Substitutions in a minibinder against a GntR-type helix-turn-helix domain

The target was an HTH gntR-type domain-containing protein, possibly a single domain of a larger chain. The starting binder was a 64-residue miniprotein.

Target sequence: MIIQLDLQSDVPIYTQLVNQIIEGIASGRLQLGEPLPSVRSLASDIGVNLHTVNKAYTILKQEGYIQVHRQKGVVVDPVAMPPITPEFREKQRRELRPIVAEAICRGMEKEELLRIVEEIHQEISRKE

Starting binder sequence: GPDAEVEVYIRDGGVIIILAPDATEDDREIAAEIQRRVESGELTPEEALLELKMNYDVEELPLQ

A model of the two together, with the target as the first chain:
């Protein structure tokens, strides 16, 4: 598993970890049921504080992206990804609202904003 | 095995967590928090084992 952190970013390291693991699953680089390193192993490998990786893994587990298997340790959920729920849709709207508001204030046309979303979806879904 | 980062005994009402000699302060903090959650009833011993396995290479030891 390859993780690339931006230590100069305003985005917390644990958020970057969560985002990159979810993107790895979405892109197919991480398969259902695939073993992941333990918190300590990952923290050691990428040079990040143990509590930061623990927080990232706790979020991923709570949201349903990973499980802890008694025999295998940490795995990507072997059955399915978390479903699209009303709570998930509400979370998405809440997170997108400030992005859309800033785009409007800066004069970005709606069509350009939608093209950016389409491009990102294609980049993540692109099979190589 | 001999390379386990954590050894755990599970018994009714609790867990005994044994850290390897190279454990850092952060390792002790993680283990201590899990121990506190078991003692408070927030975690069962089985749930604590899974929390430990998320964090570490764990060997579960039989009671003698």
């Amino acid at each position: 598993m390859i993780i690339q952190l931006d230590l100069q970013s305003d985005v917390p390291i644990y958020t970057q970890l969560v985002n990159q693991i979810i993107e790895g699953i979405a892109s197919g680089r991480l398969q259902l049921g695939e073993p992941l390193p333990s918190v300590r192993s990952l923290a050691s490998d990428i040079g990040v504080n143990l509590h930061t990786v623990n927080k990232a893994y706790t979020i991923l587990k709570q949201e349903g992206y990973i499980q802890v298997h008694r025999q295998k340790g940490v795995v990507v959920d072997p059955v399915a990804m978390p479903p699209i729920t009303p709570e998930f849709r509400e979370k998405q709207r809440r997170e997108l609202r400030p992005i859309v508001a800033e785009a409007i204030c800066r004069g970005m046309e709606k069509e350009e904003l939608l093209r950016i979303v389409e491009e990102i979806h294609q980049e993540i879904s692109r099979k190589e | 095995g001999p390379d386990a980062e954590v050894e755990v005994y599970i018994r009714d009402g609790g867990v005994i967590i044994i850290l390897a000699p190279d454990a850092t302060e952060d390792d002790r903090e993680i283990a201590a928090e899990i121990q506190r959650r078991v003692e408070s009833g927030e975690l069962t011993p089985e749930e604590a084992l899974l929390e430990l396995k998320m964090n570490y290479d764990v060997e579960e030891l039989p009671l003698q």

The site on the target comprised helix residues Val39, Arg40, Leu50, His51, Asn54, Tyr57, Thr58 and Lys61, strand residues Val68, His69 and Val74, and loop residues Ser38, Asn49, Arg70 and Gly73. The binder faced it mainly with two helices and nearby loops.

Every structure and effect described here was computed, and none was measured. Each mutant was compared with its parent, the best design up to that point, and all substitutions were in the binder.

1. N55Q reduced predicted binding. In the parent, Asn55 of the binder's second helix lay against target Val39, hydrogen-bonded to target Asn54 and made a backbone-to-backbone hydrogen bond with target Arg40. The mutant could not be placed reliably on the target, so its contacts were unknown. Glutamine carries the same amide on a longer, more flexible arm, which may have fitted poorly here.

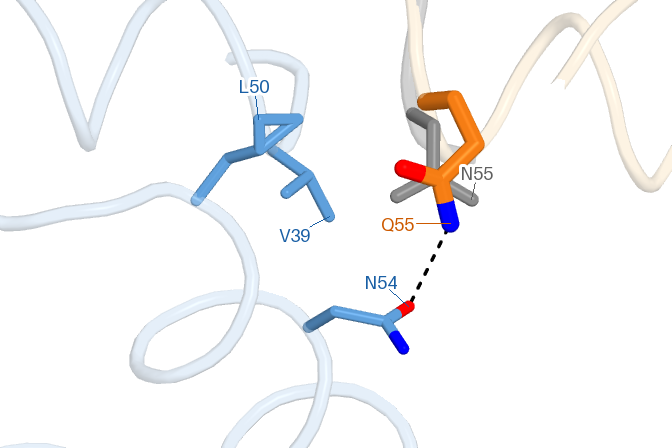
N55Q near target Val39, Leu50 and Asn54, with the old side chain in gray, the new one in orange and target residues in blue. The close-ups each come from a single predicted structure, whose polar contacts are dashed; the text follows the consensus of the predictions, so the two can differ.

2. I30P was predicted to be very harmful. Ile30, in the binder's first helix, had rested against target Leu50, His51 and Asn54, and no dependable binding arrangement emerged with proline. Proline lacks the backbone NH needed for helical hydrogen bonding, so it probably distorted the helix as well as removing a good packing group.

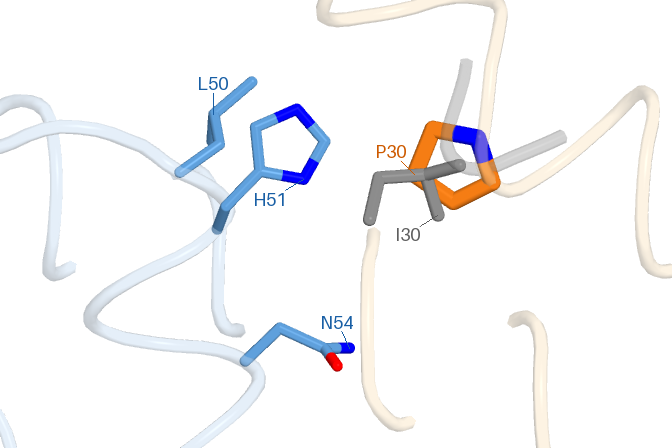
I30P with target Leu50, His51 and Asn54.

3. With Y56F, predicted binding was essentially unchanged. The ring of this binder loop residue lay against target Arg40 with or without its hydroxyl, suggesting that the ring supplied the contact. The starting design remained the parent.

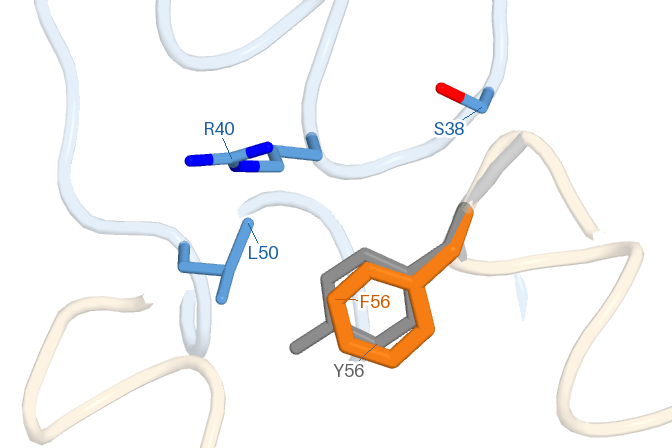
Y56F with target Ser38, Arg40 and Leu50.

4. E5D was predicted to be harmless. The shorter acid kept this binder loop's salt bridge to target Arg40 and also packed against that residue. Elsewhere, binder Ile30 lost contact with target Asn54, and binder Met54 with target Lys61. With no net gain, the substitution was not retained.

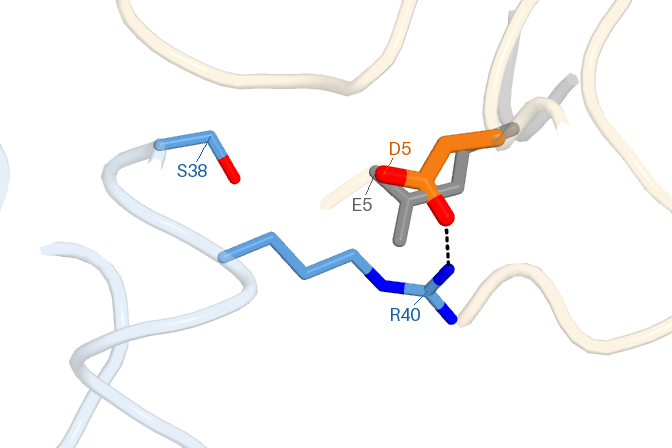
E5D with target Ser38 and Arg40.

5. Predicted binding was reduced by L50F. Leu50, in the binder's second helix, had packed against target Val68 and Arg70, whereas the mutant's position on the target was uncertain. The broad, rigid ring may have fitted that surface less well than leucine.

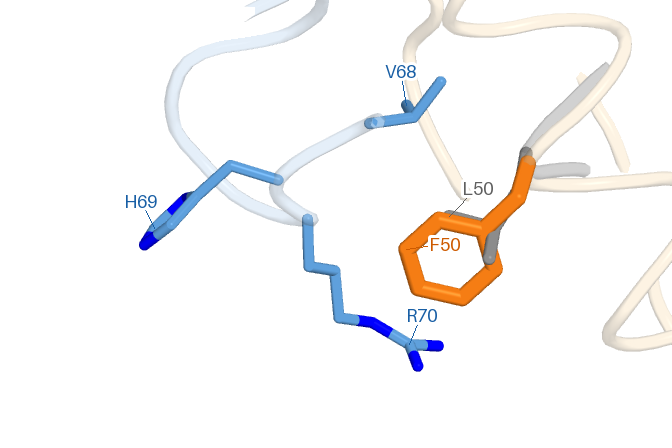
L50F with target Val68, His69 and Arg70.

6. E5D and K53I together greatly improved predicted binding. Binder Asp5 again formed a salt bridge with target Arg40 and packed against it. In the binder's second helix, Lys53 had lain along target Arg70 and hydrogen-bonded to its backbone. Isoleucine gave up that bond but packed against target Val68 and Gly73 as well as Arg70. Because E5D alone had been neutral, K53I was the likely source of the gain, presumably by covering nonpolar surface and removing a positive charge beside an arginine. This mutant became the parent.

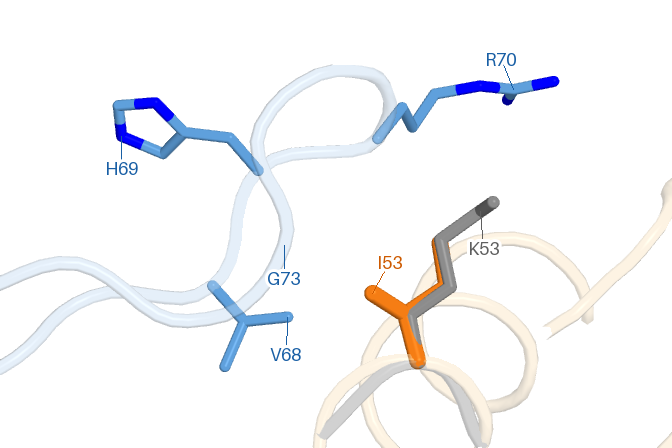
K53I with target Val68, His69, Arg70 and Gly73.

7. The combination of D27Q and N55K sharply reduced predicted binding. In the binder's first helix, Gln27 still touched target Arg40 but lacked the salt bridge made by Asp27. Binder Lys55 kept the hydrogen bonds to target Arg40 and Asn54 but no longer packed on target Val39. Binder Asp57 gained bonds to target Ser38 and Arg40, while binder Asp22 lost its bonds to Arg40 and binder Asp26 its bond to target Asn49. Both substitutions made the binder less negative near an arginine, a plausible cause, although their effects could not be separated.

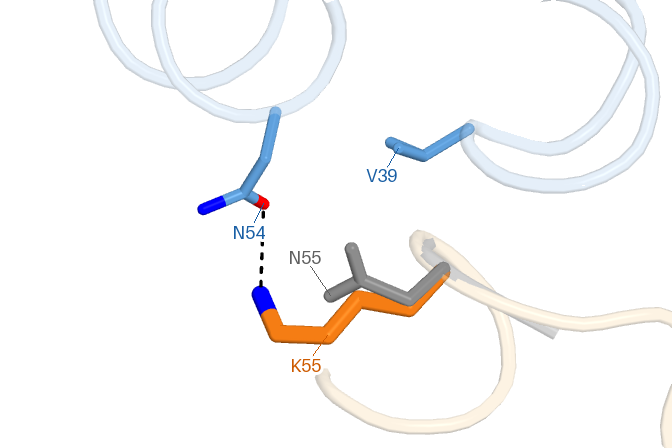
N55K with target Val39 and Asn54.

8. N55F left predicted binding about the same. Binder Phe55 traded the hydrogen bond to target Asn54 for packing against target Val39, Leu50 and Asn54, and its backbone bonded to both Val39 and Arg40 of the target. Binder Asp26 lost its contacts with target Asn49 and Leu50, and binder Asp5 its packing on Arg40, so gains and losses may have cancelled. Bulk alone evidently did not explain the earlier results at this position.

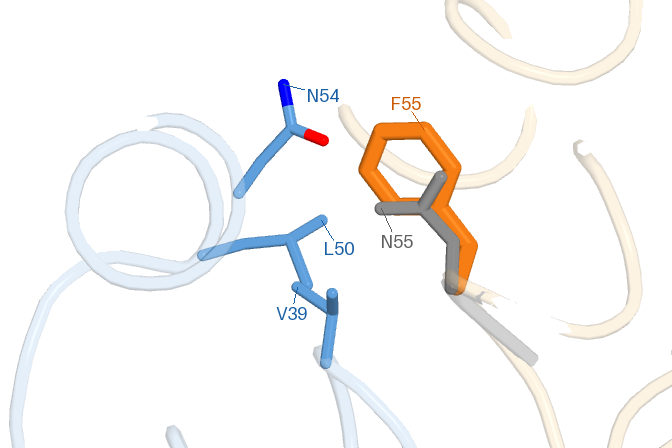
N55F with target Val39, Leu50 and Asn54.

9. L50E was predicted to be harmful. Binder Glu50 stayed against target Val68, left target Arg70 and formed a salt bridge with target Lys61. That lysine in turn lost its salt bridge with binder Glu51 and its packing with binder Met54, while binder Asp27 gained packing on target Arg40. The new ion pair thus appeared to replace an existing one rather than add to the interface.

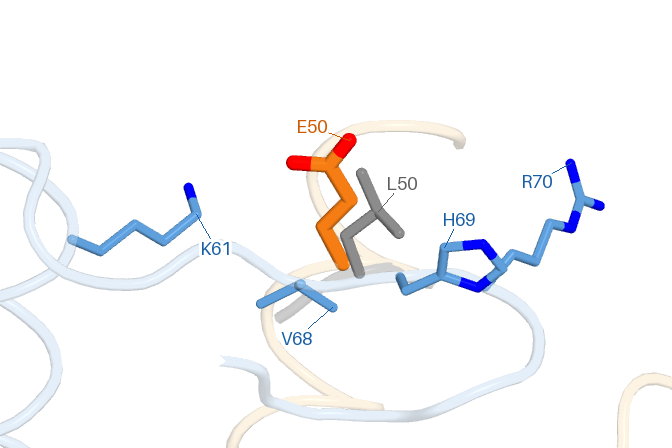
L50E with target Lys61, Val68, His69 and Arg70.

10. For A23D with I53V, predicted binding was practically unchanged. Binder loop residue 23 only grazed target Arg40 as either alanine or aspartate. Binder Val53 still covered target Val68 and Gly73 but fell short of Arg70. Some binder contacts with target His51 and Lys61 were also lost. The result suggested that a smaller branched nonpolar residue could serve at position 53, and the parent was kept.

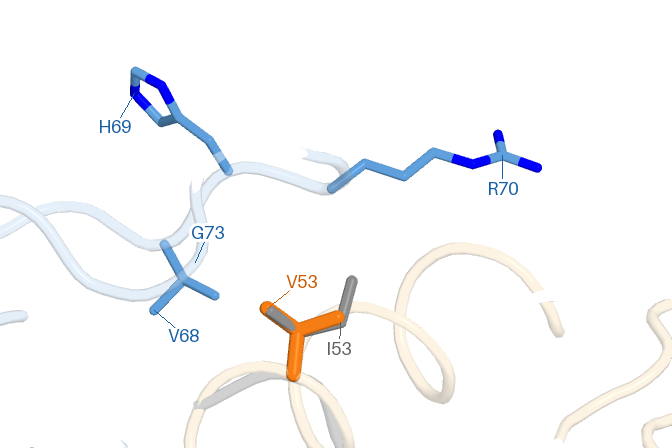
I53V with target Val68, His69, Arg70 and Gly73.

11. Pairing L50F with I53H was predicted to be strongly harmful. Binder Phe50 packed against target Val68 and Arg70, as leucine had. Binder His53 behaved like the original lysine, touching target Arg70 and hydrogen-bonding to its backbone while leaving Val68 and Gly73. Binder Asp26 also lost contact with target Asn49 and Leu50. Losing nonpolar coverage at position 53 probably mattered, but L50F had been unfavorable by itself and may have shared responsibility.

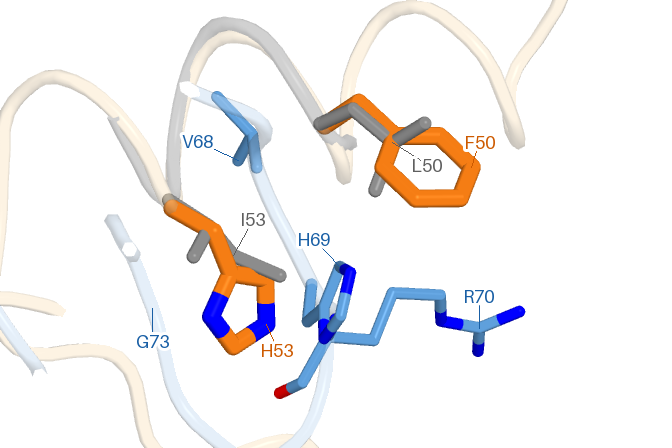
I53H and L50F with target Val68, His69, Arg70 and Gly73.

12. D5E with L50E was predicted to be harmless. Binder Glu5 kept the salt bridge to target Arg40 without aspartate's additional packing. Binder Glu50 again touched target Val68 and took over target Lys61 from binder Glu51 and Met54. The contacts did not explain why this pair was tolerated when L50E alone was not. Neither substitution was carried forward.

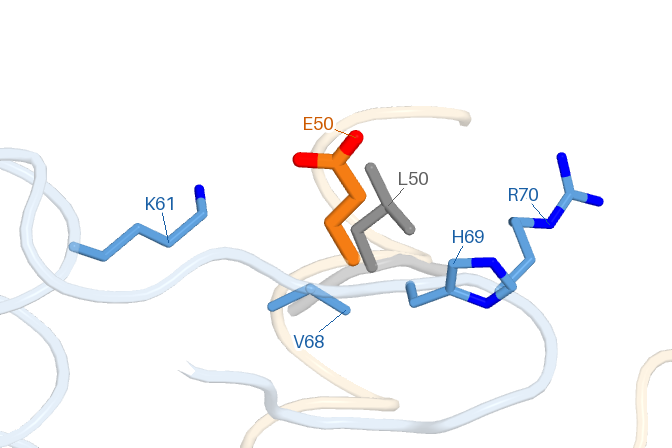
L50E with target Lys61, Val68, His69 and Arg70.

13. Predicted binding was about unchanged by N55D. Binder Asp55 preserved the hydrogen bonds to target Asn54 and the Arg40 backbone but lost the packing on target Val39. Binder Asp57 gained a hydrogen bond to target Ser38, whereas binder Asp26 lost contacts with target Asn49, Leu50 and His51. Aspartate closely matches asparagine in length and shape, which may explain why it was tolerated.

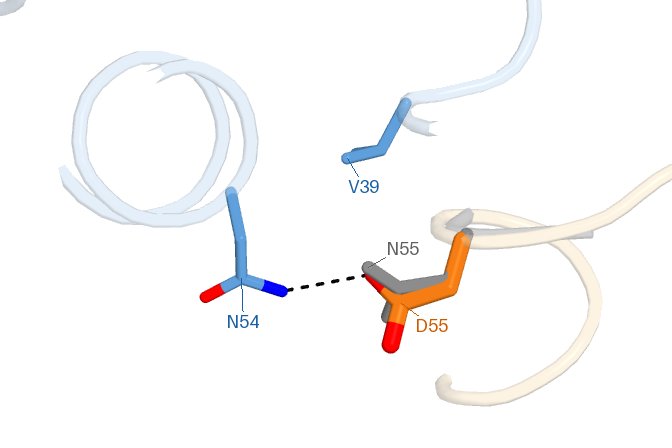
N55D with target Val39 and Asn54.

14. Y56F, now made in the parent carrying E5D and K53I, improved predicted binding. The binder's ring packed on target Arg40 as before. Around that arginine, binder Asp27 gained packing and binder Asp22 lost a backbone hydrogen bond. These small shifts did not clearly account for the gain, and the neutral result in mutant 3 suggested that it depended on the surrounding sequence. This mutant became the parent.

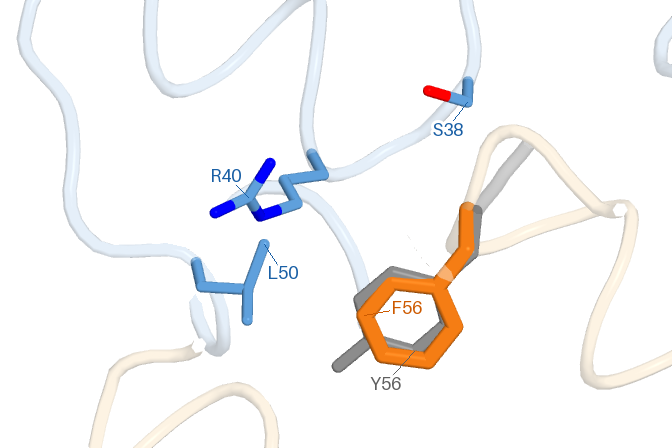
Y56F with target Ser38, Arg40 and Leu50.

15. L49D reduced predicted binding. Leu49, in the binder's second helix, had packed against target Arg70. Aspartate formed a salt bridge with that arginine instead, but the one from binder Glu46 disappeared. Nonpolar contact seemed to have been spent on a mere exchange of charge partners, and aspartate is also a poorer helix former than leucine.

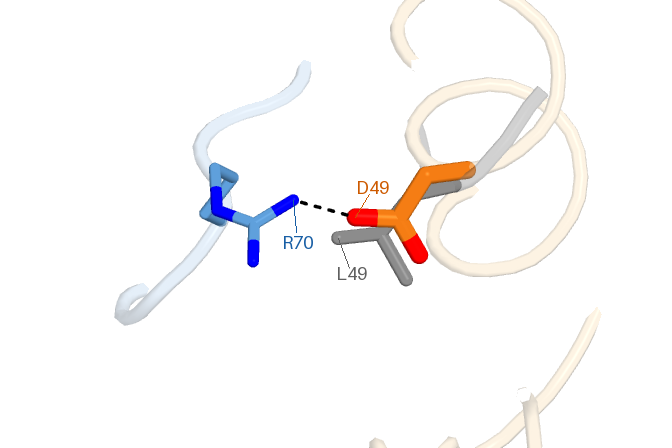
L49D with target Arg70.

16. G14E was predicted to be helpful and was retained. Position 14, in the binder's second strand, made no persistent contact with the target as glycine or glutamate, so contacts did not explain the result. A stiffer backbone or longer-range attraction to the positively charged site were possible causes.

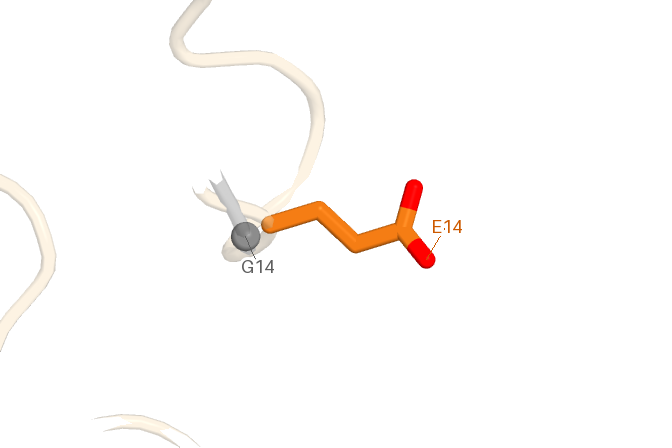
G14E, with no target residue close enough to be drawn.

Mutant 16 was the best design overall. It carried E5D, G14E, K53I and Y56F, had a confidently modelled interface and was predicted to bind far better than the starting design.

Final binder sequence: GPDADVEVYIRDGEVIIILAPDATEDDREIAAEIQRRVESGELTPEEALLELIMNFDVEELPLQ

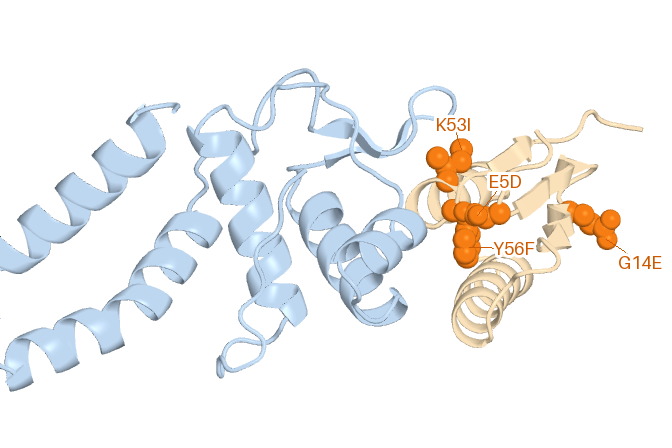
The final complex, with the target in pale blue, the binder in pale orange and the side chains that differ from the start as orange spheres.

The predictions favored a binder with nonpolar packing surrounded by acidic residues. The clearest preference was for a branched nonpolar side chain at binder position 53, covering target Val68 and Gly73. Beside it, leucines at binder positions 49 and 50 packed on target Arg70 and Val68. Binder Met54, which was never varied, lay against target Tyr57, Lys61, Val68 and Val74. In the binder's first helix, Ile30 packed on target Leu50, His51 and Asn54, with Asp26 and Glu29 hydrogen-bonding to His51.

Target Arg40 was met by acids at binder positions 5, 22 and 27 and by a ring at 56, preferably phenylalanine in the later background. Binder Glu46 and Glu60 paired with target Arg70, and binder Glu51 with target Lys61. Binder position 55, whose backbone bonded to target Arg40, accepted asparagine, aspartate or phenylalanine, and glutamate was favored over glycine at 14, away from the interface.

In the binder, the predictions argued against proline at 30, phenylalanine at 50, lysine or probably histidine at 53, and glutamine at 55. They also disfavored lysine at 55 combined with loss of the acid at 27. Replacing a packing leucine with an acid brought no predicted benefit where the target's charge already had a partner.